Client: The target is a DUF7674 domain-containing protein from Kribbella, possibly just one domain of it.

Target sequence: MITFAQLPSLLVEWFQSAEEPVRTLIRERPGEGAVLTFGIVSECFWWGIFEPALRVHDVDVIVRCLRVAERLLDEGDQVIQDALVVRVLDYLSDPSWQEVVRLYSGPKA

Starting nanobody: QVQLQESGGGLVQAGGSLRLSCAVSGSISRSQIMDWYRQAPGKQRELVASLLFSDVAYYADSVKGRFTITRDNAKNTVYLQMNSLKPEDTAVYYCHALGGNRVGSGRDVDYWGQGTQVTVSS

Structure prediction before any mutation:
């Protein structure tokens, strides 16, 4: 199981471009636990990586983001799962992304 | 916009209990995380409790086992039940919501109430 405390460092490990945005958010939200985790998923992962990749059709990054989201939904704690549902899956339900999701997603996405 | 209004603060003796309420008005999604923060004079504001979309709660170590966050969706209200109060719980308590931004800016939005004073006397 992946805990929400582990997520910031794992995201940077998976996407090195997230290092500065993650560091900035941690500095802005010291000790804010679950609130920080929602920001990591929303601001650093979705808005920082996934949505830009969708906009420019960067297939390699899109596939990696889908695999990360599926892993977090499968192996993440409840904080991580809630954040994924409301900050990633809900946003992906927009009709403009449905073709991409259909083509590249697994059963969790 | 979401507006938050706290109530239920006051003066209580150590060992006592209080229940804070946070009335939520405006456009609100069930996808928002709802929280209580507190700030004692001269200290940084700290997260006390969070209530997730799934209704699972997380607590700061200093209040775990003594405080309980709940919500009543019919009344659009979030509660913080505070038991076994200690003088170090004295603070202004703020209701907080972290709203997602589905469109545009790439930032979540913090919504804050005005705060309610809790004073715990020895």
């Amino acid at each position: 199981m992946i805990t929400f405390a582990q997520l910031p460092s794992l995201l940077v490990e998976w996407f090195q471009s997230a290092e500065e945005p993650v560091r900035t958010l941690i500095r802005e939200r010291p000790g804010e636990g679950a609130v920080l985790t929602f920001g990591i998923v929303s601001e650093c992962f979705w808005w920082g990586i996934f949505e830009p990749a969708l906009r420019v059709h960067d297939v390699d990054v899109i596939v990696r983001c889908l695999r990360v989201a599926e892993r977090l939904l499968d192996e993440g704690d409840q904080v991580i799962q809630d954040a994924l549902v409301v900050r990633v899956l809900d946003y992906l339900s927009d009709p403009s992304w449905q073709e991409v999701v259909r083509l590249y997603s697994g059963p969790k996405a | 916009q979401v507006q938050l209004q706290e109530s239920g603060g006051g003066l209580v003796q150590a060992g006592g209990s209080l229940r804070l309420s946070c009335a939520v008005s405006g456009s609100i999604s069930r996808s928002q995380i709802m929280d209580w923060y507190r700030q004692a004079p001269g200290k940084q504001r700290e997260l006390v409790a969070s209530l997730l979309f799934s209704d699972v709660a997380y607590y700061a170590d200093s209040v775990k086992g003594r405080f309980t966050i709940t919500r009543d969706n019919a009344k659009n209200t979030v509660y913080l039940q505070m038991n076994s109060l200690k003088p170090e719980d004295t603070a202004v308590y703020y209701c907080h919501a972290l709203g997602g931004n589905r469109v545009g800016s790439g930032r979540d939005v913090d919504y804050w109430g005005q705060g309610t004073q809790v004073t715990v006397s020895s």

What is the site like?

Consultant: It is mostly helical, with hydrophobic target residues such as V35, F38 and V86 among charged ones such as R29, E43, D82 and R87. Numbering runs sequentially along each chain, without an antibody scheme. Every structure and outcome here is a computed prediction, not a lab measurement. Each round makes swaps in the template, the best binder so far.

Client: Does binding get worse or better with S31->P, V56->T and N101->S?

Consultant: Far worse, the prediction says. Binder P31 in CDR1 keeps the backbone hydrogen bond to target R87, and T56 in CDR2 still meets target Q78. In CDR3, position 101 loses its backbone bond to target W47, while neighbouring R102 loses a hydrogen bond to target D90 and packing against Y91. That loosening may be the cost.

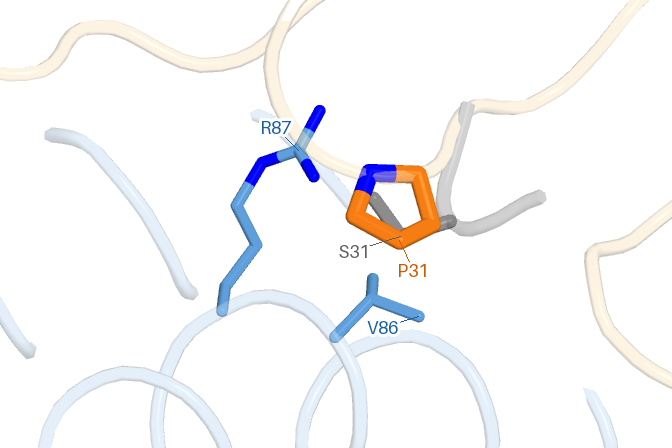
S31->P beside target V86 and R87, with the old side chain gray, the new one orange and target residues blue. Throughout, dashed lines are the polar contacts of just the one model drawn; the description keeps to bonds found in a majority of the models.

Client: Real talk, are L98->Y and G100->Y bad news for binding?

Consultant: Yes, predicted binding suffers badly. In the template's CDR3, L98 bonds through its backbone to target R87, and G100 grazes target R87 and Y91. The variant cannot be placed reliably, perhaps because two aromatic rings crowd this stretch.

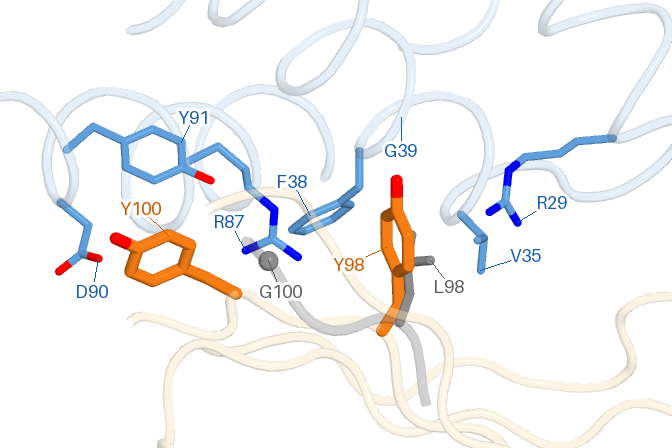
L98->Y and G100->Y with target F38, R87 and Y91.

Client: Is binding diminished with G100->V, G106->D and R107->G?

Consultant: Yes, greatly diminished in the prediction, with no dependable pose. Binder G106 and R107 start near target E43 and W47. Adding an acid and removing a base beside a glutamate could be unfavourable, and replacing glycines may restrict the loop.

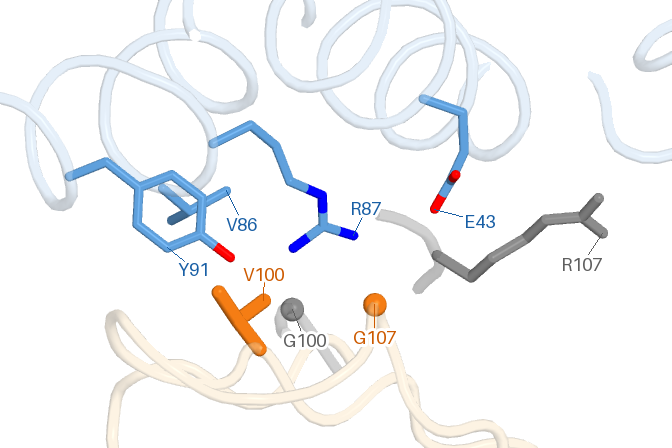
G100->V and R107->G with target E43, R87 and Y91.

Client: Do D35->Y and G100->M reduce affinity?

Consultant: Yes, predicted affinity drops sharply. Binder D35 only brushes target V35, as G100 does target R87 and Y91. Both replacements are larger and may not fit, though the variant's placement is too uncertain to show a clash.

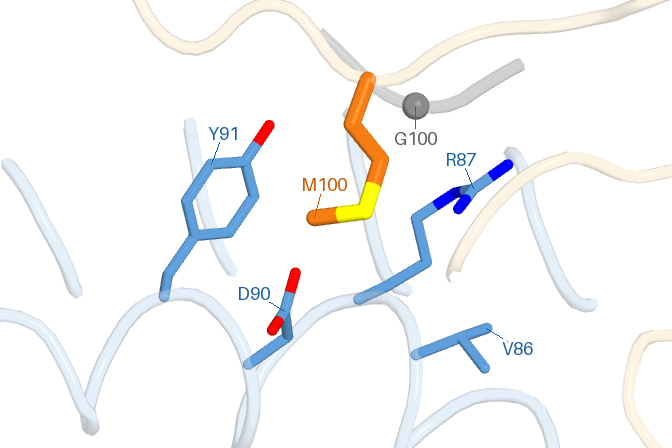
G100->M with target V86, R87, D90 and Y91.

Client: Where does S31->A with S54->E land relative to the template?

Consultant: Far below it, as modelled, without a settled pose. Binder S54 in CDR2 hydrogen-bonds to target D82 through both backbone and side chain. Glutamate removes the hydroxyl and brings a like charge, making it a likelier culprit than A31, where the original bond to target R87 involves backbone.

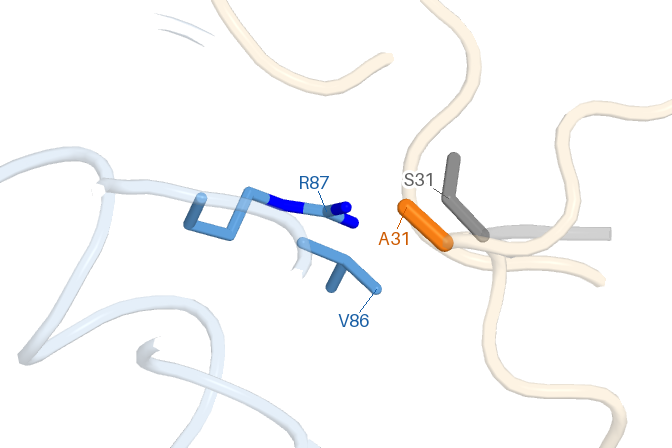
S31->A laid onto the template's pose, beside target V86 and R87.

Client: Is binding worse or better with S54->A and G106->H?

Consultant: Much worse, by prediction. Binder H106 rests against target W47, which glycine hardly reaches, but A54 gives up both bonds to target D82. Binder Y37 also loses its bond to target E32. The added packing apparently cannot compensate.

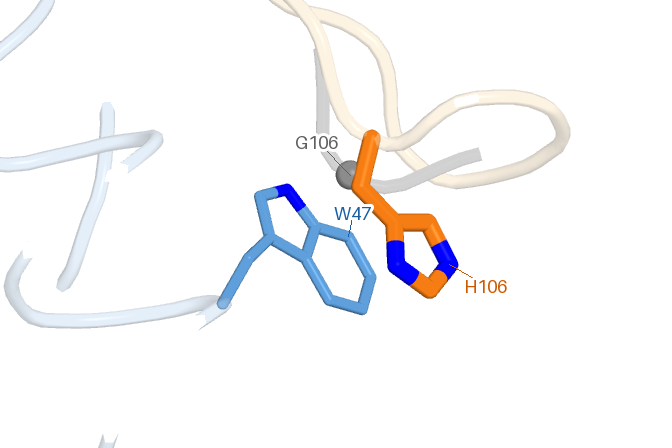
G106->H beside target W47.

Client: Are S54->R and V103->S bad news for binding?

Consultant: Yes, modelled binding suffers heavily. Binder R54 trades the serine's hydrogen bonds for a salt bridge to target D82, and L52 stops packing against that aspartate. Binder position 103 still only skims target W47. I infer that close fit at target D82 matters more than opposite charge.

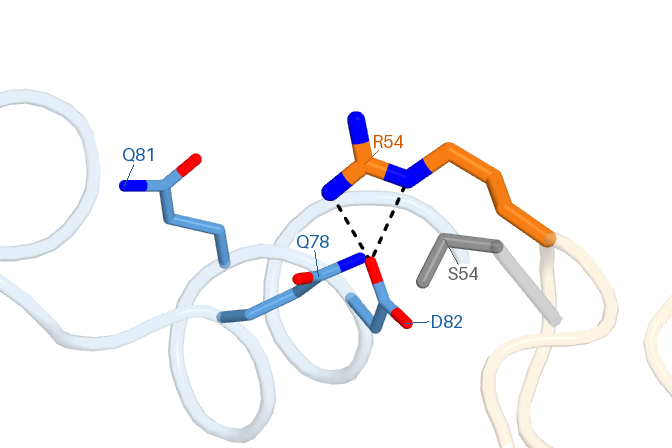
S54->R with target Q78, Q81 and D82.

Client: Is binding diminished with N101->R, G104->R and R107->P?

Consultant: Yes, it is predicted to be diminished. Binder R101 and R104 form salt bridges with target E43 and E51 respectively, and both lie against target W47. However, R104 approaches the like-charged target R55, and binder Y37 loses its bond to target E32. Those costs, or proline's rigidity, may outweigh the new bridges.

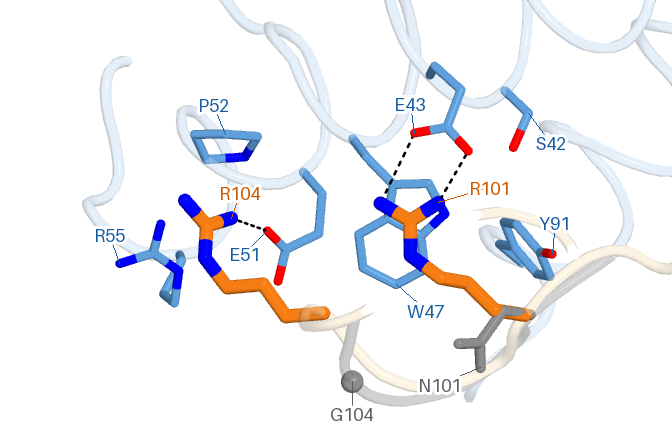
N101->R and G104->R with target E43, W47, E51 and R55.

Client: Do S31->R and D108->S reduce affinity?

Consultant: Yes, computed affinity falls steeply, and no reliable pose emerges. Binder D108 in CDR3 normally hydrogen-bonds to target S42 and E43 and pairs with target R87. The swaps remove that acid and add a positive charge near the same arginine, so either could hurt.

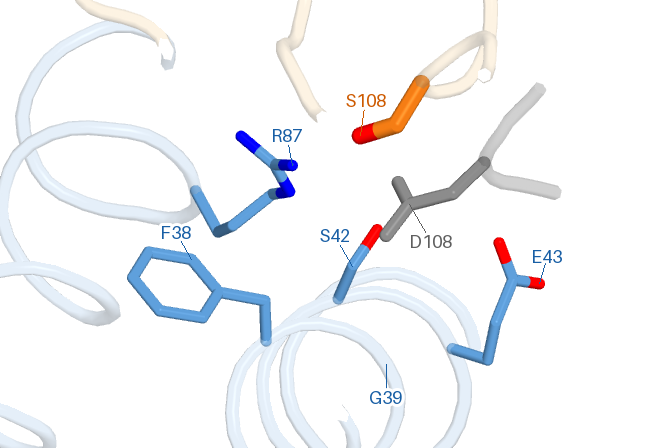
D108->S with target S42, E43 and R87.

Client: Where does L52->N with G106->Y land?

Consultant: Far below the template in predicted binding. Binder L52 in CDR2 nestles against target F38, Q78, V79 and D82, a partly greasy patch that probably suits asparagine poorly. Y106 also adds bulk to CDR3. With the pose unresolved, I cannot separate the two.

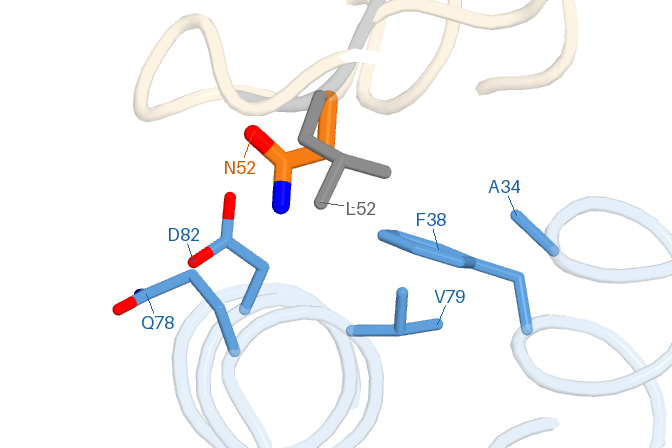
L52->N laid onto the template's pose, with target F38, Q78, V79 and D82.

Client: Does binding get worse or better with I33->L and V56->T?

Consultant: Better, the prediction says, and this becomes the template. In CDR1, I33 touches target A34 and F38, whereas L33 touches target V35 and F38. Leucine branches farther from the backbone, which may fit this hydrophobic patch better. Binder T56 keeps the contact with target Q78 while offering a hydroxyl to a polar neighbour. Neither swap is tested alone, so neither gets sole credit.

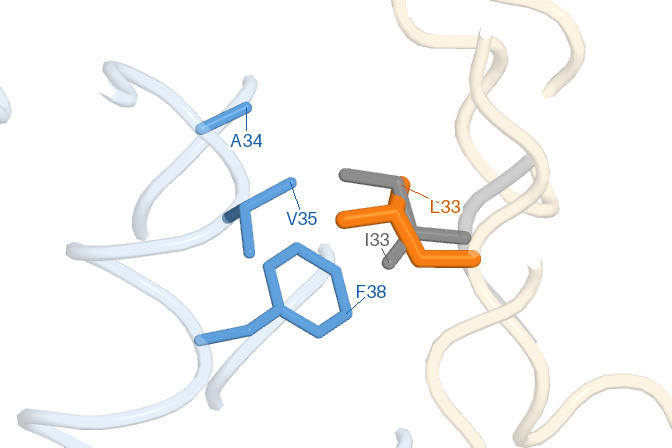
I33->L with target A34, V35 and F38.

Client: Frankly, are Y58->D, V103->G and S105->G bad news?

Consultant: No, good news: predicted binding rises, and all three join L33 and T56 in the template. In CDR2, D58 keeps the tyrosine's contact with target F4 but drops the one with target G33. Binder G103 has no lasting contact, and G105 still just grazes target W47. The contacts don't explain the gain, though glycines might let CDR3 settle more easily.

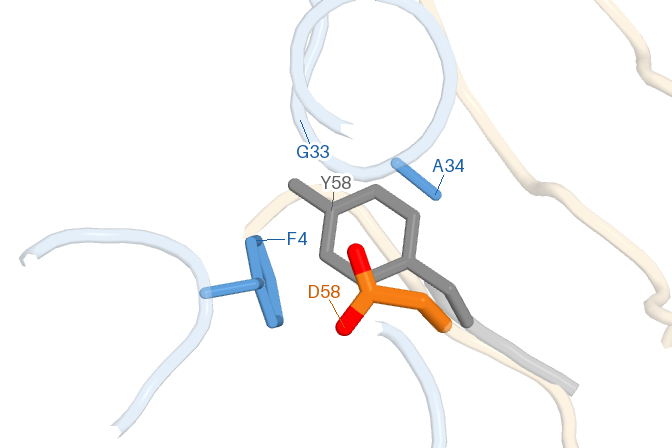
Y58->D with target F4, G33 and A34.

Client: Is binding diminished with G104->N, D108->Y and D110->Y?

Consultant: Yes, severely, as modelled. Binder D108 and D110 lose their salt bridges to target R87 and R29. The tyrosines find packing instead, Y108 on target F38 and Y110 on target R29 and V35, while N104 meets target Y91. The binder shifts, and its R30 loses a salt bridge to target D90. The acids may help hold its orientation.

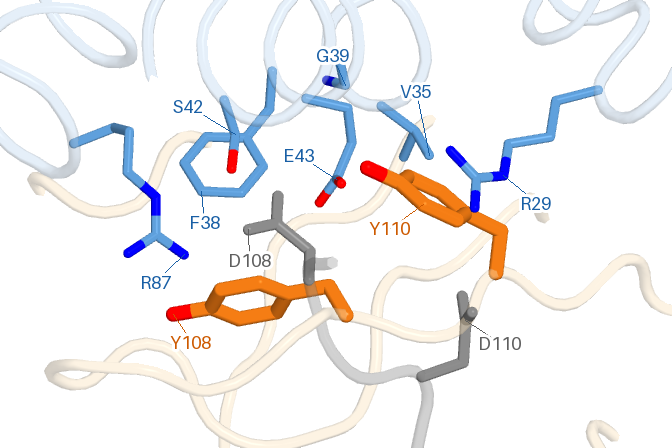
D108->Y and D110->Y with target R29, V35, F38 and R87.

Client: Do L52->F, S54->R and D110->N reduce affinity?

Consultant: Yes, expected affinity decreases greatly, and the pose is uncertain. The swaps enlarge the side chain against target F38 and V79, remove the hydroxyl bonded to target D82, and neutralize the partner of target R29. Any of these could contribute.

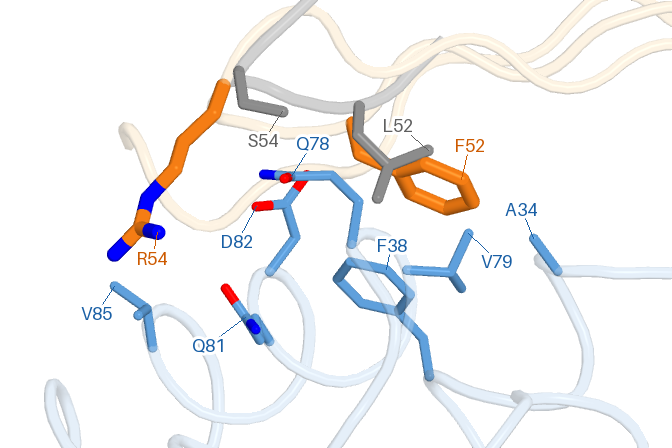
L52->F and S54->R with target F38, V79 and D82.

Client: Where does F53->K with D108->N land?

Consultant: Far below the template, by prediction, with no trustworthy placement. Binder F53 covers target D82, V85 and V86, and lysine probably suits those valines poorly. N108 keeps roughly the aspartate's shape but lacks the charge that pairs with target R87.

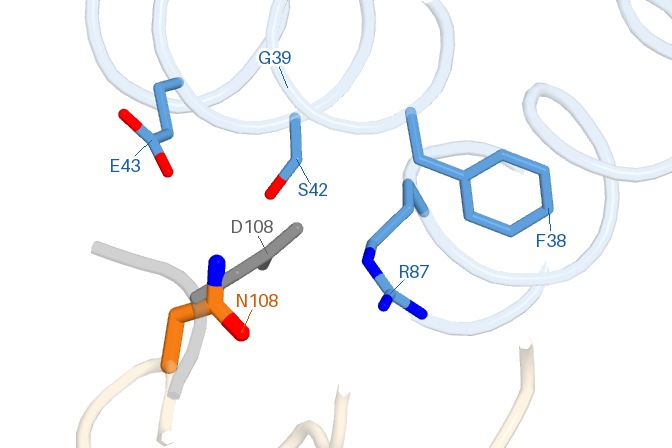
D108->N laid onto the template's pose, with target S42, E43 and R87.

Client: Is binding worse or better with G99->K, G106->F and D108->Y?

Consultant: It is predicted to be far worse. Binder G99 lies near target R87, so lysine brings a like charge there just as the partnering D108 disappears. F106 adds bulk near target E43 and W47. Repulsion and crowding are plausible, but there is no firm pose to confirm them.

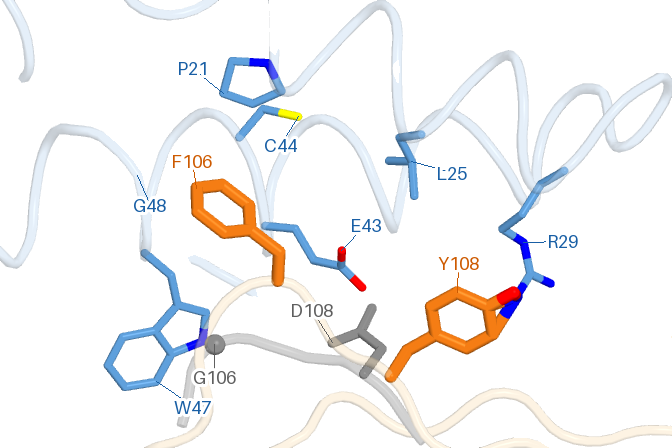
D108->Y and G106->F with target R29, E43 and W47.

Client: Are S31->I, R107->K and V109->I bad news for binding?

Consultant: Yes, modelled binding suffers. Binder K107 keeps the template's salt bridge to target E43 and adds one to target E28, while position 109 stays out of contact. But binder I31 and L98 both lose their backbone bonds to target R87, which may matter more than the extra charge pairing.

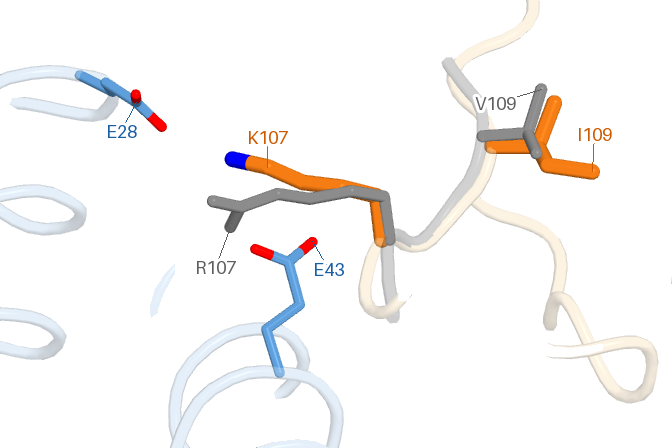
R107->K and V109->I with target E28 and E43.

Client: Is binding diminished with S31->D and D108->Y?

Consultant: Yes, strongly diminished in the prediction. Binder D31 retains the backbone bond to target R87 and touches target V86. Y108 lies against target L25, R29, G39 and E43, even hydrogen-bonding to R29, but forfeits the links to target S42 and R87. Broader contact seems a poor substitute for them.

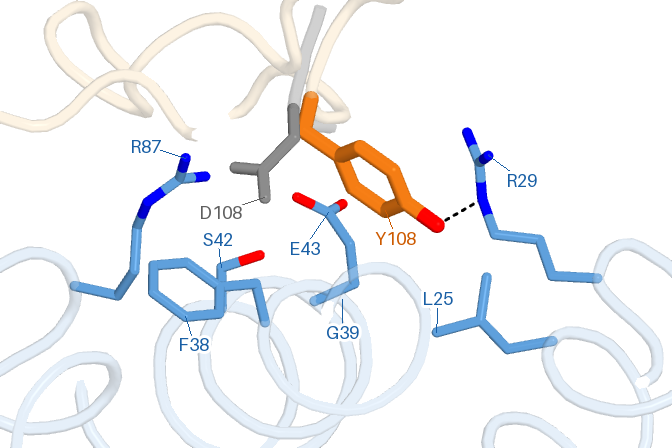
D108->Y with target L25, R29, S42, E43 and R87.

Client: Do S54->G and D58->G reduce affinity?

Consultant: Yes, predicted affinity decreases a great deal. Binder G54 scarcely reaches target D82, losing both hydrogen bonds, and G58 lets go of target F4. Binder F53 picks up a backbone bond to target D82, apparently too little to compensate. The glycines may also loosen CDR2.

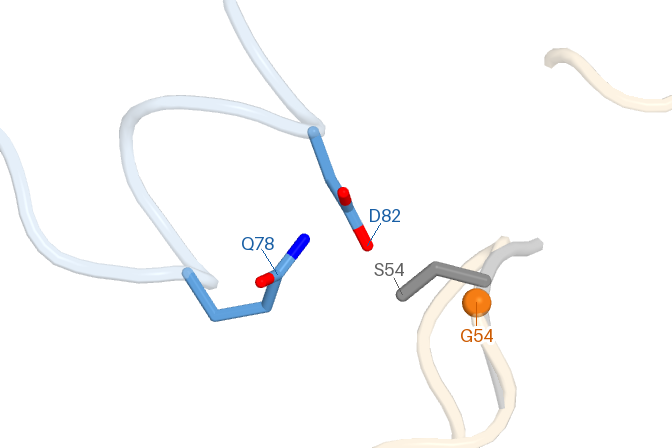
S54->G with target Q78 and D82.

Client: Which design comes out best overall?

Consultant: The template from round twelve, carrying I33->L, V56->T, Y58->D, V103->G and S105->G. It is predicted to bind far better than the start, with a confidently modelled interface.

Its sequence: QVQLQESGGGLVQAGGSLRLSCAVSGSISRSQLMDWYRQAPGKQRELVASLLFSDTADYADSVKGRFTITRDNAKNTVYLQMNSLKPEDTAVYYCHALGGNRGGGGRDVDYWGQGTQVTVSS

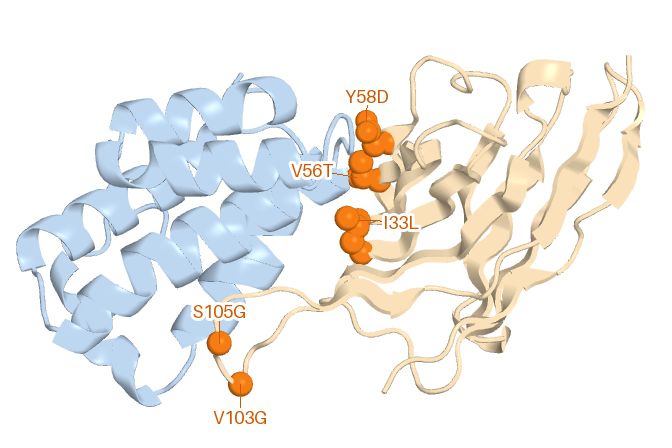
The whole final complex, target pale blue and binder pale orange, with side chains that differ from the start as orange spheres.

Client: So what does this target want from a binder?

Consultant: The predictions favor hydrophobic packing held in place by specific polar bonds. Binder L33 and L52 cover the patch around target F38, and F53 covers target V85 and V86. From the framework, Y37 and L47 meet target E32.

They favor serine at binder position 54 for target D82, and aspartates at 108 and 110 for target R87 and R29. Binder S31 and L98 add backbone bonds to target R87, while binder R30 and R107 pair with target D90 and E43. The gains come with modest reshaping at binder positions 33 and 56, and smaller side chains at 58, 103 and 105.

They argue against replacing binder S31 or S54, removing the charge of D108 or D110, or enlarging G100 and G106, even when new contacts appear. Every round combines swaps, so these preferences are inferred from recurring patterns rather than isolated effects.